# Reading a nanobody interface, mutation by mutation

A leucine sits on a loop of a Roadblock/LAMTOR2 domain-containing protein from *Tenacibaculum*, offering a hydrophobic foothold beside a helix with polar and charged side chains. This protein is our target, and the binder is a nanobody.

Target sequence: MNLEELYVNTKSRALLLINKEGLIVESYSGTDGDYTNEFSAVTKVVINMLDSFFTEVLMIDPLDEIIIKTKIHHFFIKKCDAEHVLCVISDKGVNTSLINLSLKKYLKEVK

Starting nanobody: QVQLQESGGGLVQPGSSLRLSCAASGFLFSKNEMHWVRQAPGKGPEWVSSIKYDGSEKNYATSVKGRFSISRDNPSKTLYLQMNSLRPEDSAVYYCAAGGVEYGGLLYGLYTKRGQGTQVTVSS

Modelled complex:
């Protein structure tokens, strides 16, 4: 399954692949993709801060994924490998279990 | 691999104009916000200007507003900075940077200094 198929299968509003420098290297979005730069920038900062907190302050496992729920949106942020982070932006009505299963399938096939 | 290559700097007199270019590769240029940052000797980096991925919004530091103009050409993956009415205090190495967003004069997210930069020297 490639990234475009993942975008279609998750029925997401947007899907971003972000590299280690915080740059979008691949993206898929509907007609309203205005948040992609803002989200990619914030996502990289948040991941770096939380990774440091868990590894340096708490001295436990590195961050693996973040799920953020707002009033009308869900944001799924998953580390793919040492070089990339995958962000899925969905509407509240989309089944979160479907998104999680699709992400697991994608990551297994990438490896 | 991300590559940013600046060009167009030089030695000019006060009041002159210069146009800087930044050639970019290794990322999706048309989906990332771009910035110009400058660094004078012995100083920390200074944000100069930012442009949204589609060119719809451009922002400038107060020190350059009205004199500098940022632009981009997404098909050619090139970022530009038109610098007019140059002053000695504009002398610096100019770097382009990719990613992150500017909001309220602050840069959010990570951006990296790439390439060697391009030297701009304004002196009489």
């Amino acid at each position: 399954m490639n990234l475009e198929e993942l975008y279609v299968n998750t029925k997401s509003r947007a899907l971003l692949l972000i590299n280690k420098e915080g740059l979008i290297v691949e993206s898929y979005s509907g007609t309203d993709g205005d948040y992609t730069n803002e989200f990619s920038a914030v996502t990289k900062v948040v991941i770096n801060m939380l990774d440091s907190f868990f590894t340096e302050v708490l001295m436990i496992d590195p961050l693996d994924e973040i799920i953020i729920k707002t009033k009308i949106h869900h944001f799924f942020i998953k580390k793919c490998d040492a070089e990339h982070v995958l962000c899925v932006i969905s509407d509240k009505g989309v089944n979160t279990s479907l998104i999680n299963l699709s992400l697991k399938k994608y990551l297994k096939e990438v490896k | 691999q991300v590559q940013l290559q600046e060009s167009g700097g030089g030695l000019v007199q006060p009041g002159s104009s210069l146009r800087l270019s930044c050639a970019a590769s290794g990322f999706l240029f048309s989906k990332n916000e771009m910035h110009w940052v400058r660094q004078a000797p012995g100083k920390g980096p200074e944000w100069v200007s930012s442009i949204k991925y589609d060119g719809s919004e451009k922002n400038y530091a107060t020190s350059v507003k009205g004199r500098f103009s940022i632009s981009r050409d997404n098909p050619s993956k090139t970022l530009y900075l038109q610098m007019n009415s140059l002053r000695p205090e504009d002398s610096a190495v100019y770097y382009c940077a990719a990613g992150g967003v500017e909001y309220g004069g602050l840069l959010y997210g990570l951006y990296t200094k790439r390439g060697q930069g391009t030297q701009v020297t304004v002196s009489s």

All structures here are computed, and every verdict on binding is a prediction from a modeled interface, not a measurement. Each round mutates the template, meaning the best design so far. Numbering runs sequentially along each chain, without an antibody scheme.

## Glu33→Asn

What does a shorter, neutral side chain do in CDR1, where Glu33 hydrogen-bonds through its backbone to the target's Asn37? Predicted binding improves, and this variant becomes the template.

Asn33 keeps the bond and also rests against Asn37. That closer fit may outweigh losses elsewhere, including the salt bridge from binder Lys52 to target Glu38.

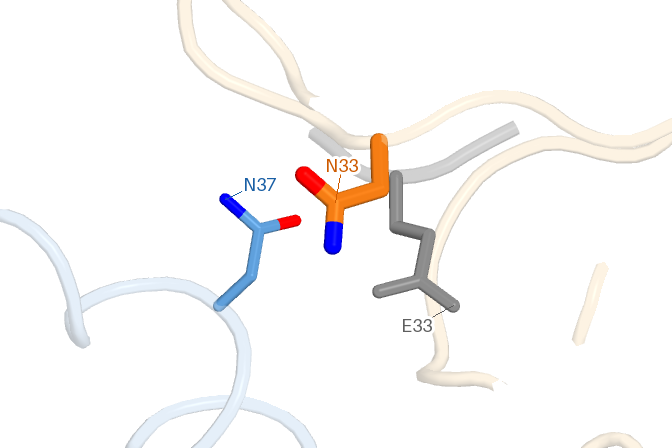
Glu33→Asn beside target Asn37, with the old side chain gray, the new one orange and target residues blue. Each close-up shows one of several predicted models, with close polar atoms joined by dashes; the text follows the consensus of the predictions, so the two can differ.

## Asn32→Tyr + Val101→Phe + Leu106→Tyr

How do aromatic rings fare at these positions? Asn32 touches target Leu23 and Ile24 and hydrogen-bonds to the latter's backbone, Val101 meets target Asn37 and Glu38, and Leu106 has no consistent partner.

The variant ranks far worse and cannot be placed reliably on the target. Crowding is plausible, but no single mutation can be blamed.

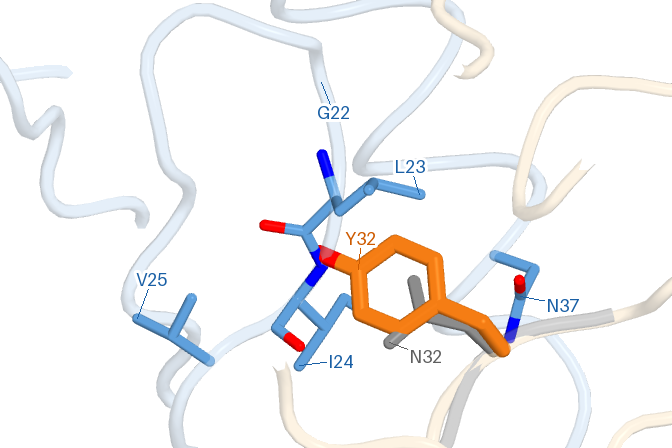
Asn32→Tyr overlaid on the template's pose, near target Leu23, Ile24 and Asn37.

## Gly99→Met

Gly99 in CDR3 only grazes the target's Leu23, so what happens when it gains a long side chain? Predicted binding is sharply reduced, and no dependable pose emerges. There may be no room for methionine, or the loop may need glycine's flexibility.

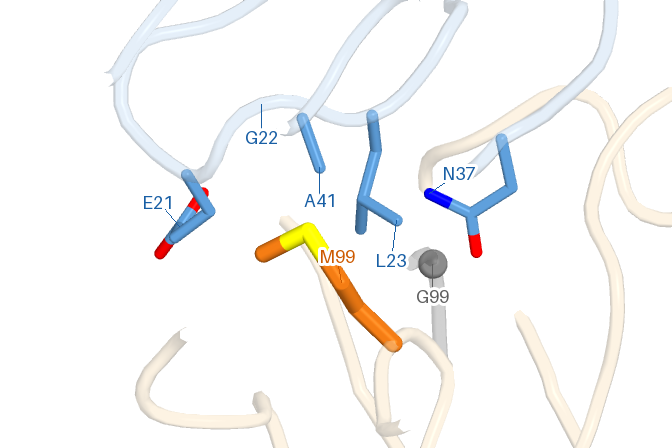
Gly99→Met with target Gly22, Leu23, Asn37 and Ala41.

## Phe27→Tyr

Does a hydroxyl matter on Phe27, the CDR1 ring lying against target Leu23? The ranking hardly moves, and the template stays. Tyrosine makes the same contact, presumably through the ring both residues share.

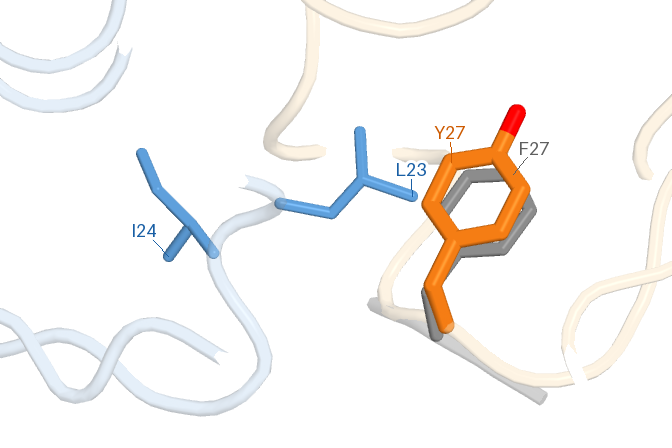
Phe27→Tyr beside target Leu23 and Ile24.

## Tyr103→Gln

What about glutamine in place of CDR3's Tyr103, which has no lasting contact with the target? The swap is predicted to be harmless but is not kept. Glutamine finds no partner either, which probably explains the indifference.

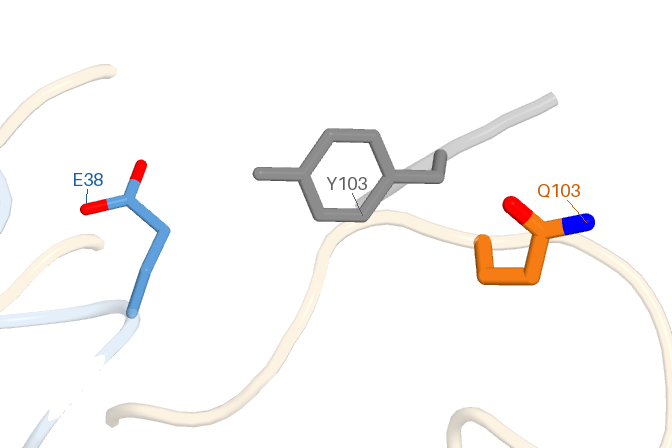
Tyr103→Gln with target Glu38.

## Leu28→Asn

Leu28 in CDR1 leans on target Val25 and Glu26 and shares a backbone-to-backbone hydrogen bond with Ile24. How does a polar residue of similar size compare? It ranks better and joins the template.

In place of those contacts, the Asn28 side chain bonds to the backbone of Val25, while binder Lys31 gains a hydrogen bond to target Ser27. This target strand seems to offer backbone groups that an amide can satisfy.

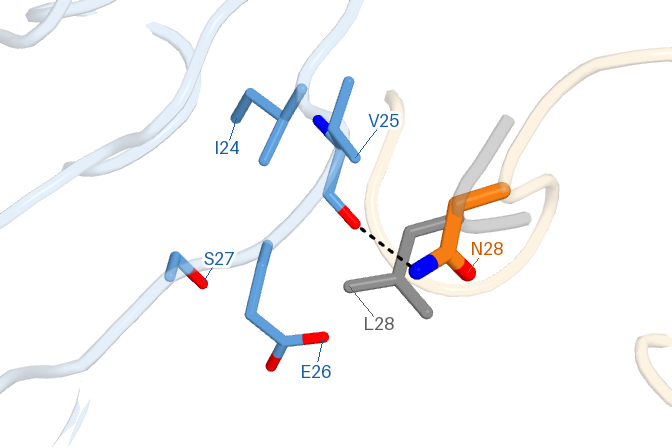
Leu28→Asn alongside target Ile24, Val25, Glu26 and Ser27.

## Gly109→Tyr

Gly109 in CDR3 skims target Gly22, Ala41, Lys44 and Val45. What does a large ring do there? It is predicted to be harmful.

Tyr109 settles on no target residue. Binder Ala98 gains contact with target Leu23, but Val101, Leu110 and Tyr111 lose their respective links to target Asn37, Lys44 and Glu21. The added bulk probably displaces the loop.

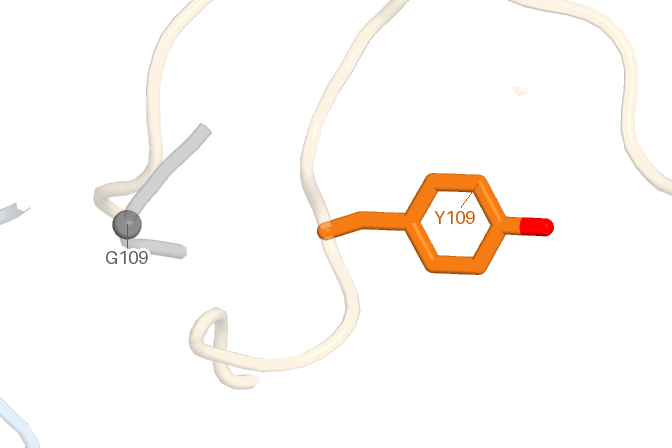
Gly109→Tyr, with the old binder overlaid on the new pose.

## Lys31→Ala + Tyr53→His + Leu110→Ala

What if a side chain shrinks in each CDR? Lys31 touches target Ile24 and hydrogen-bonds to Ser27 and, through its own backbone, to Asn37. Tyr53 rests on and bonds to target Asp34, and the backbone of Leu110 bonds to target Lys44. Together the mutations improve predicted binding, and all are carried forward.

Both alanines keep the backbone bonds, Ala31 still touches Ile24, and His53 retains the Asp34 bond. The Ser27 bond goes, as does binder Tyr111's contact with target Leu23, but binder Val2 reaches target Glu21 and the Lys52 salt bridge returns. Less bulk may let the loops settle, though the credit cannot be divided.

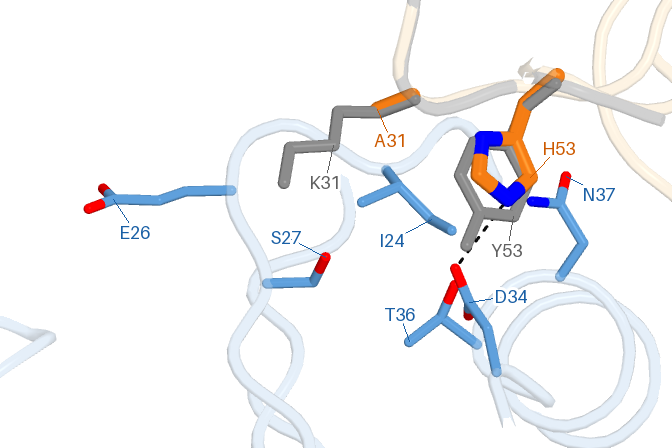
Lys31→Ala and Tyr53→His with target Ile24, Ser27, Asp34 and Asn37.

## Asn32→Phe + Ala98→Trp + Val101→His

Asn32 bonds to the backbone of target Ile24 and, like Ala98, touches target Leu23, while Val101 sits against target Asn37 and Glu38. How does the interface respond to rings at all three?

Predicted binding falls steeply, leaving no trustworthy arrangement to inspect. The larger residues may overfill the interface, but their individual effects are unknown.

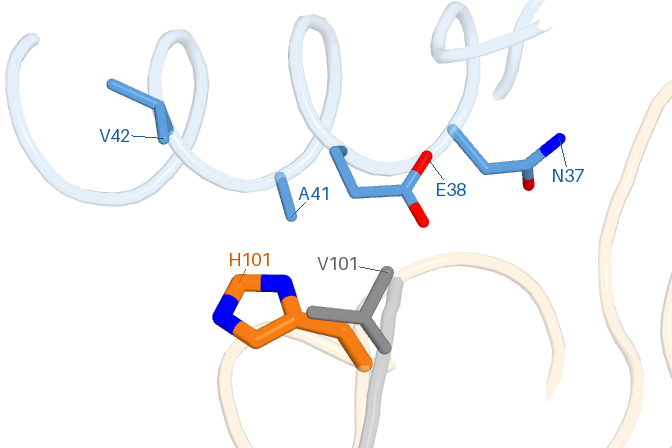
Val101→His overlaid on the template's pose, near target Asn37, Glu38, Ala41 and Val42.

## Asn28→Ile

Asn28 now both touches target Val25 and bonds to its backbone. What does a branched hydrocarbon do instead? It ranks worse.

Ile28 still touches Val25, but the hydrogen bond disappears, along with the binder's Lys52 salt bridge. As in the comparison with leucine, the amide appears to offer something that hydrophobic contact cannot replace.

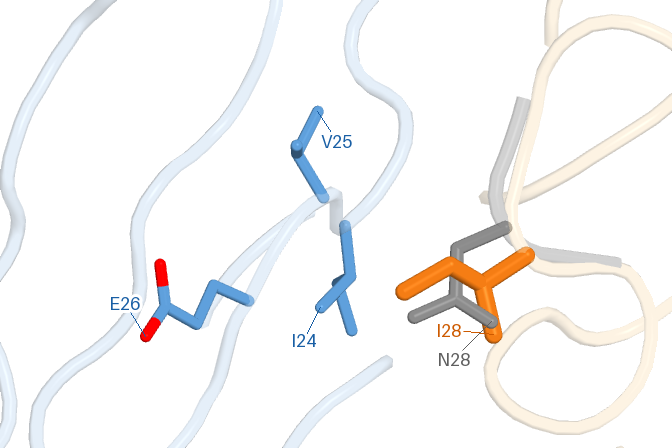
Asn28→Ile beside target Ile24, Val25 and Glu26.

## Asn28→Met + Asn32→Tyr + Tyr111→Ser

Asn28 and Asn32 bond to the target backbone at Val25 and Ile24, and CDR3's Tyr111 lies against target Glu21. What follows from replacing them together?

This round ranks far below the template, with no reliable pose. Losing both amides could contribute, although the simultaneous loss of the Tyr111 ring leaves the cause open.

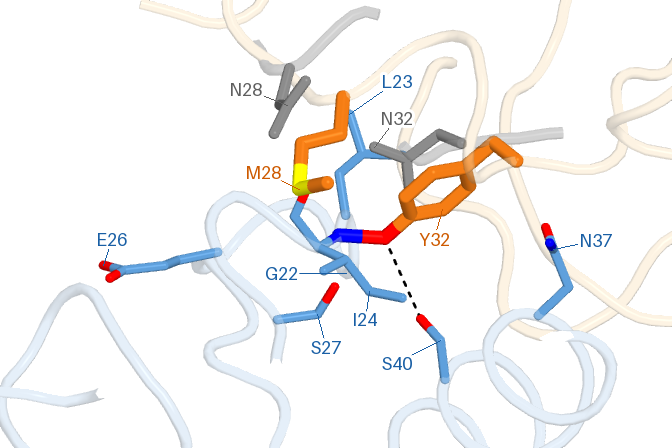
Asn32→Tyr and Asn28→Met with target Leu23, Ile24, Glu26 and Asn37.

## Tyr111→Lys

Tyr111 rests against the target's negatively charged Glu21, so how does a positive charge fare? Predicted binding is greatly reduced.

Lys111 keeps the contact and does form a salt bridge. However, binder Val2 parts from target Leu23, Val101 from target Asn37, and Ala110 from target Lys44. The ring may support the surrounding interface in a way that a flexible lysine cannot.

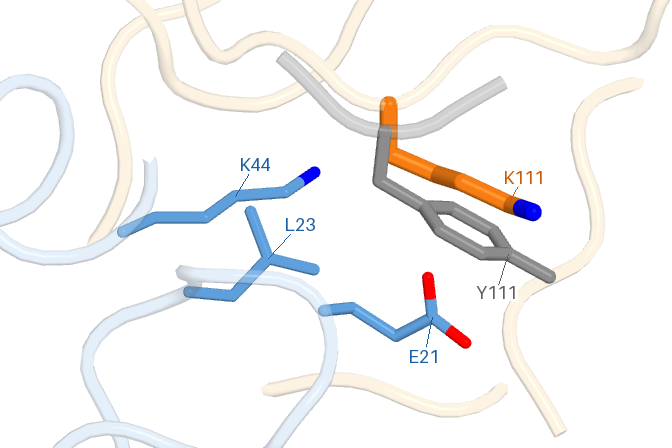
Tyr111→Lys with target Glu21, Leu23 and Lys44.

## Asn28→Met + Asn33→His + His53→Arg

Asn28, Asn33 and His53 hydrogen-bond to target Val25, Asn37 and Asp34, respectively. What do larger replacements bring? The combination is predicted to be harmful.

Met28 makes the contacts that leucine once did, and His33 preserves those with Asn37, but Arg53 loses Asp34 and merely brushes the surface. Links to target Glu38 and Lys44 also break, and target Leu23 exchanges binder Asn32 for Tyr111. Lost polar bonds are a plausible cause, without singling out one mutation.

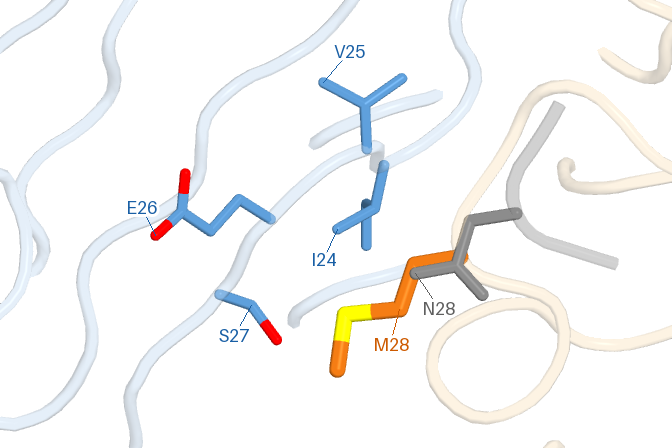
Asn28→Met alongside target Ile24, Val25, Glu26 and Ser27.

## Asn32→Ile

Asn32 nestles against the target's hydrophobic Leu23 and Ile24 while bonding to the Ile24 backbone. Does isoleucine suit those surroundings? It ranks far worse, and the binder's position becomes uncertain.

This round isolates position 32. Like the tyrosine and phenylalanine tried in combinations, isoleucine lacks the compact amide, suggesting that the precisely placed hydrogen bond is an anchor.

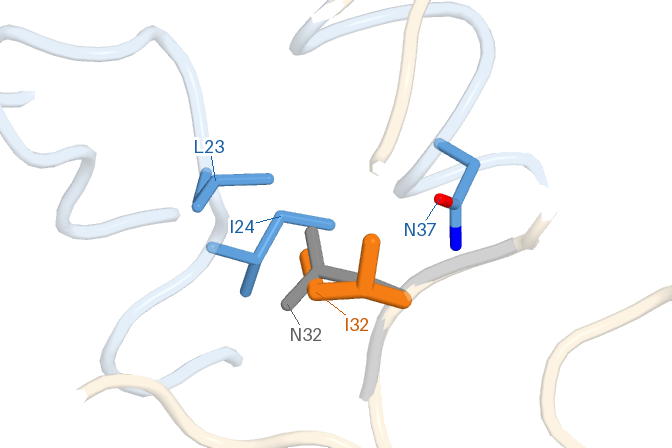
Asn32→Ile overlaid on the template's pose, near target Leu23, Ile24 and Asn37.

## Tyr111→Trp

What if Tyr111, lying against target Glu21, becomes a bigger aromatic? Predicted binding is essentially unchanged, so tyrosine stays. Tryptophan keeps the Glu21 contact, and its broad face probably does the same job.

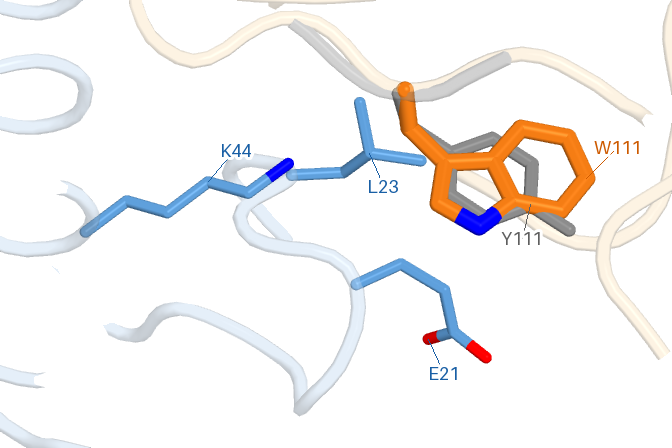
Tyr111→Trp with target Glu21, Leu23 and Lys44.

## Tyr108→Phe

Does CDR3's Tyr108, in glancing contact with target Ala41, need its hydroxyl? Removing it is predicted to be harmless, and the template remains as it is. Phenylalanine touches Ala41 just as lightly, so the hydroxyl seems to add little.

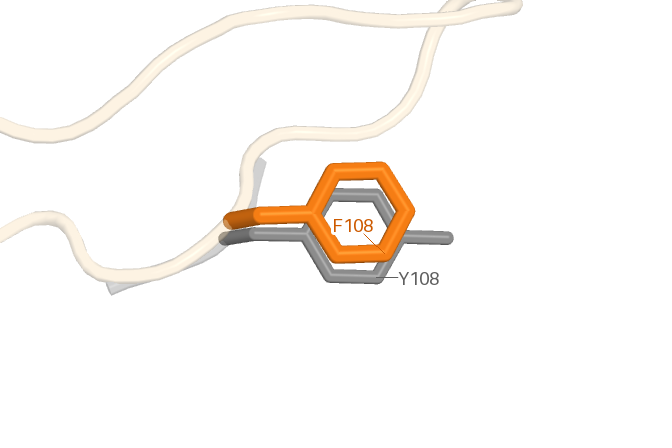
Tyr108→Phe in close-up.

## Tyr111→His

How does a smaller, more polar ring perform where Tyr111 meets target Glu21? Predicted binding is reduced.

His111 touches both Glu21 and target Leu23, and binder Asn33 adds a hydrogen bond to target Asn37. Yet binder Val2 loses Glu21, and the Lys52 salt bridge breaks. Histidine may be too small or polar to support its neighbors as tyrosine and tryptophan do.

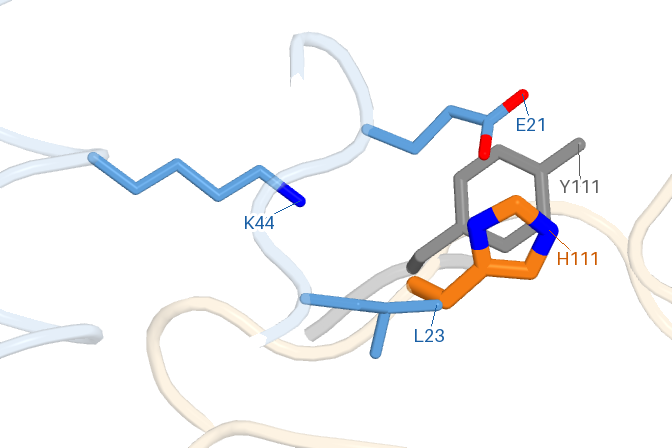
Tyr111→His with target Glu21, Leu23 and Lys44.

## Asn33→Thr

Asn33 lies against target Asn37 and bonds to it through the binder's backbone. What changes with threonine? The variant ranks worse.

Thr33 keeps both interactions and adds a side-chain hydrogen bond, but binder Ala31 and Val101 lose their hold on Asn37. Branching close to the backbone may disturb the shared fit around that residue.

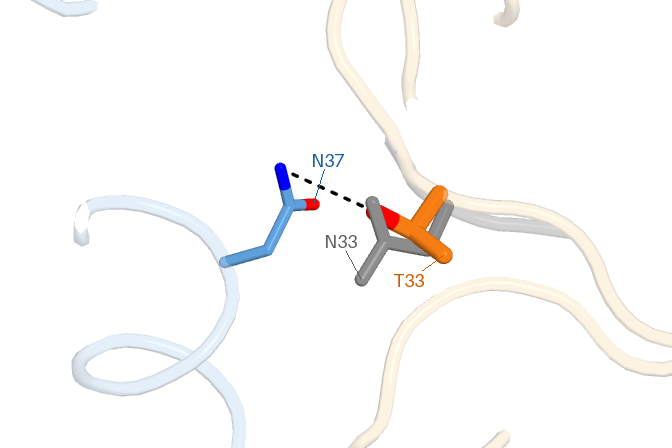
Asn33→Thr beside target Asn37.

## Leu28→Asn + Lys31→Ala + Glu33→Asn + Tyr53→His + Leu110→Ala

These mutations make up the best design of the series, which ranks far better than the start and has a confidently predicted interface.

Final nanobody: QVQLQESGGGLVQPGSSLRLSCAASGFNFSANNMHWVRQAPGKGPEWVSSIKHDGSEKNYATSVKGRFSISRDNPSKTLYLQMNSLRPEDSAVYYCAAGGVEYGGLLYGAYTKRGQGTQVTVSS

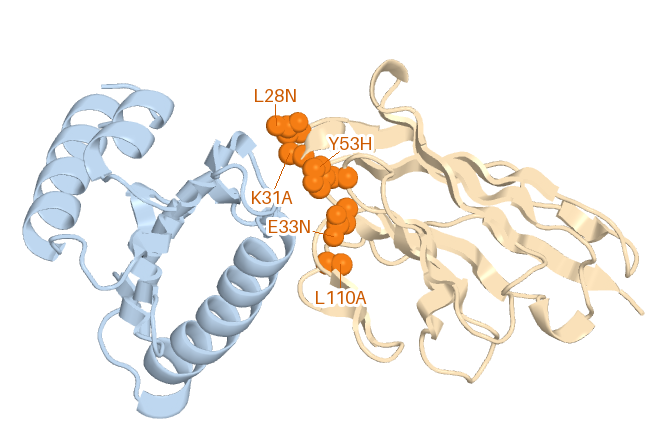
The whole final complex, with the target pale blue, the binder pale orange and side chains that differ from the start as orange spheres.

## What this target wants

The predictions favor small amides in the binder's CDR1: Asn32 and Asn28 to bond with the target backbone at Ile24 and Val25, and Asn33 to fit against target Asn37. Binder Val2, Ala98 and a phenylalanine or tyrosine at 27 gather around target Leu23, while a large aromatic at binder position 111 suits target Glu21.

In CDR2, the favored design pairs Lys52 with target Glu38 and His53 with target Asp34. Binder Val101 rests on the target helix. Alanine suffices at binder positions 31 and 110, which bond through their backbones, and positions 103 and 108 tolerate the swaps tried.

The models argue against bulk at binder Gly99 or Gly109, hydrophobic replacements for Asn28 or Asn32, threonine at 33, and lysine or histidine at 111. They favor preserving the surrounding network of contacts over adding a salt bridge or hydrogen bond at its expense.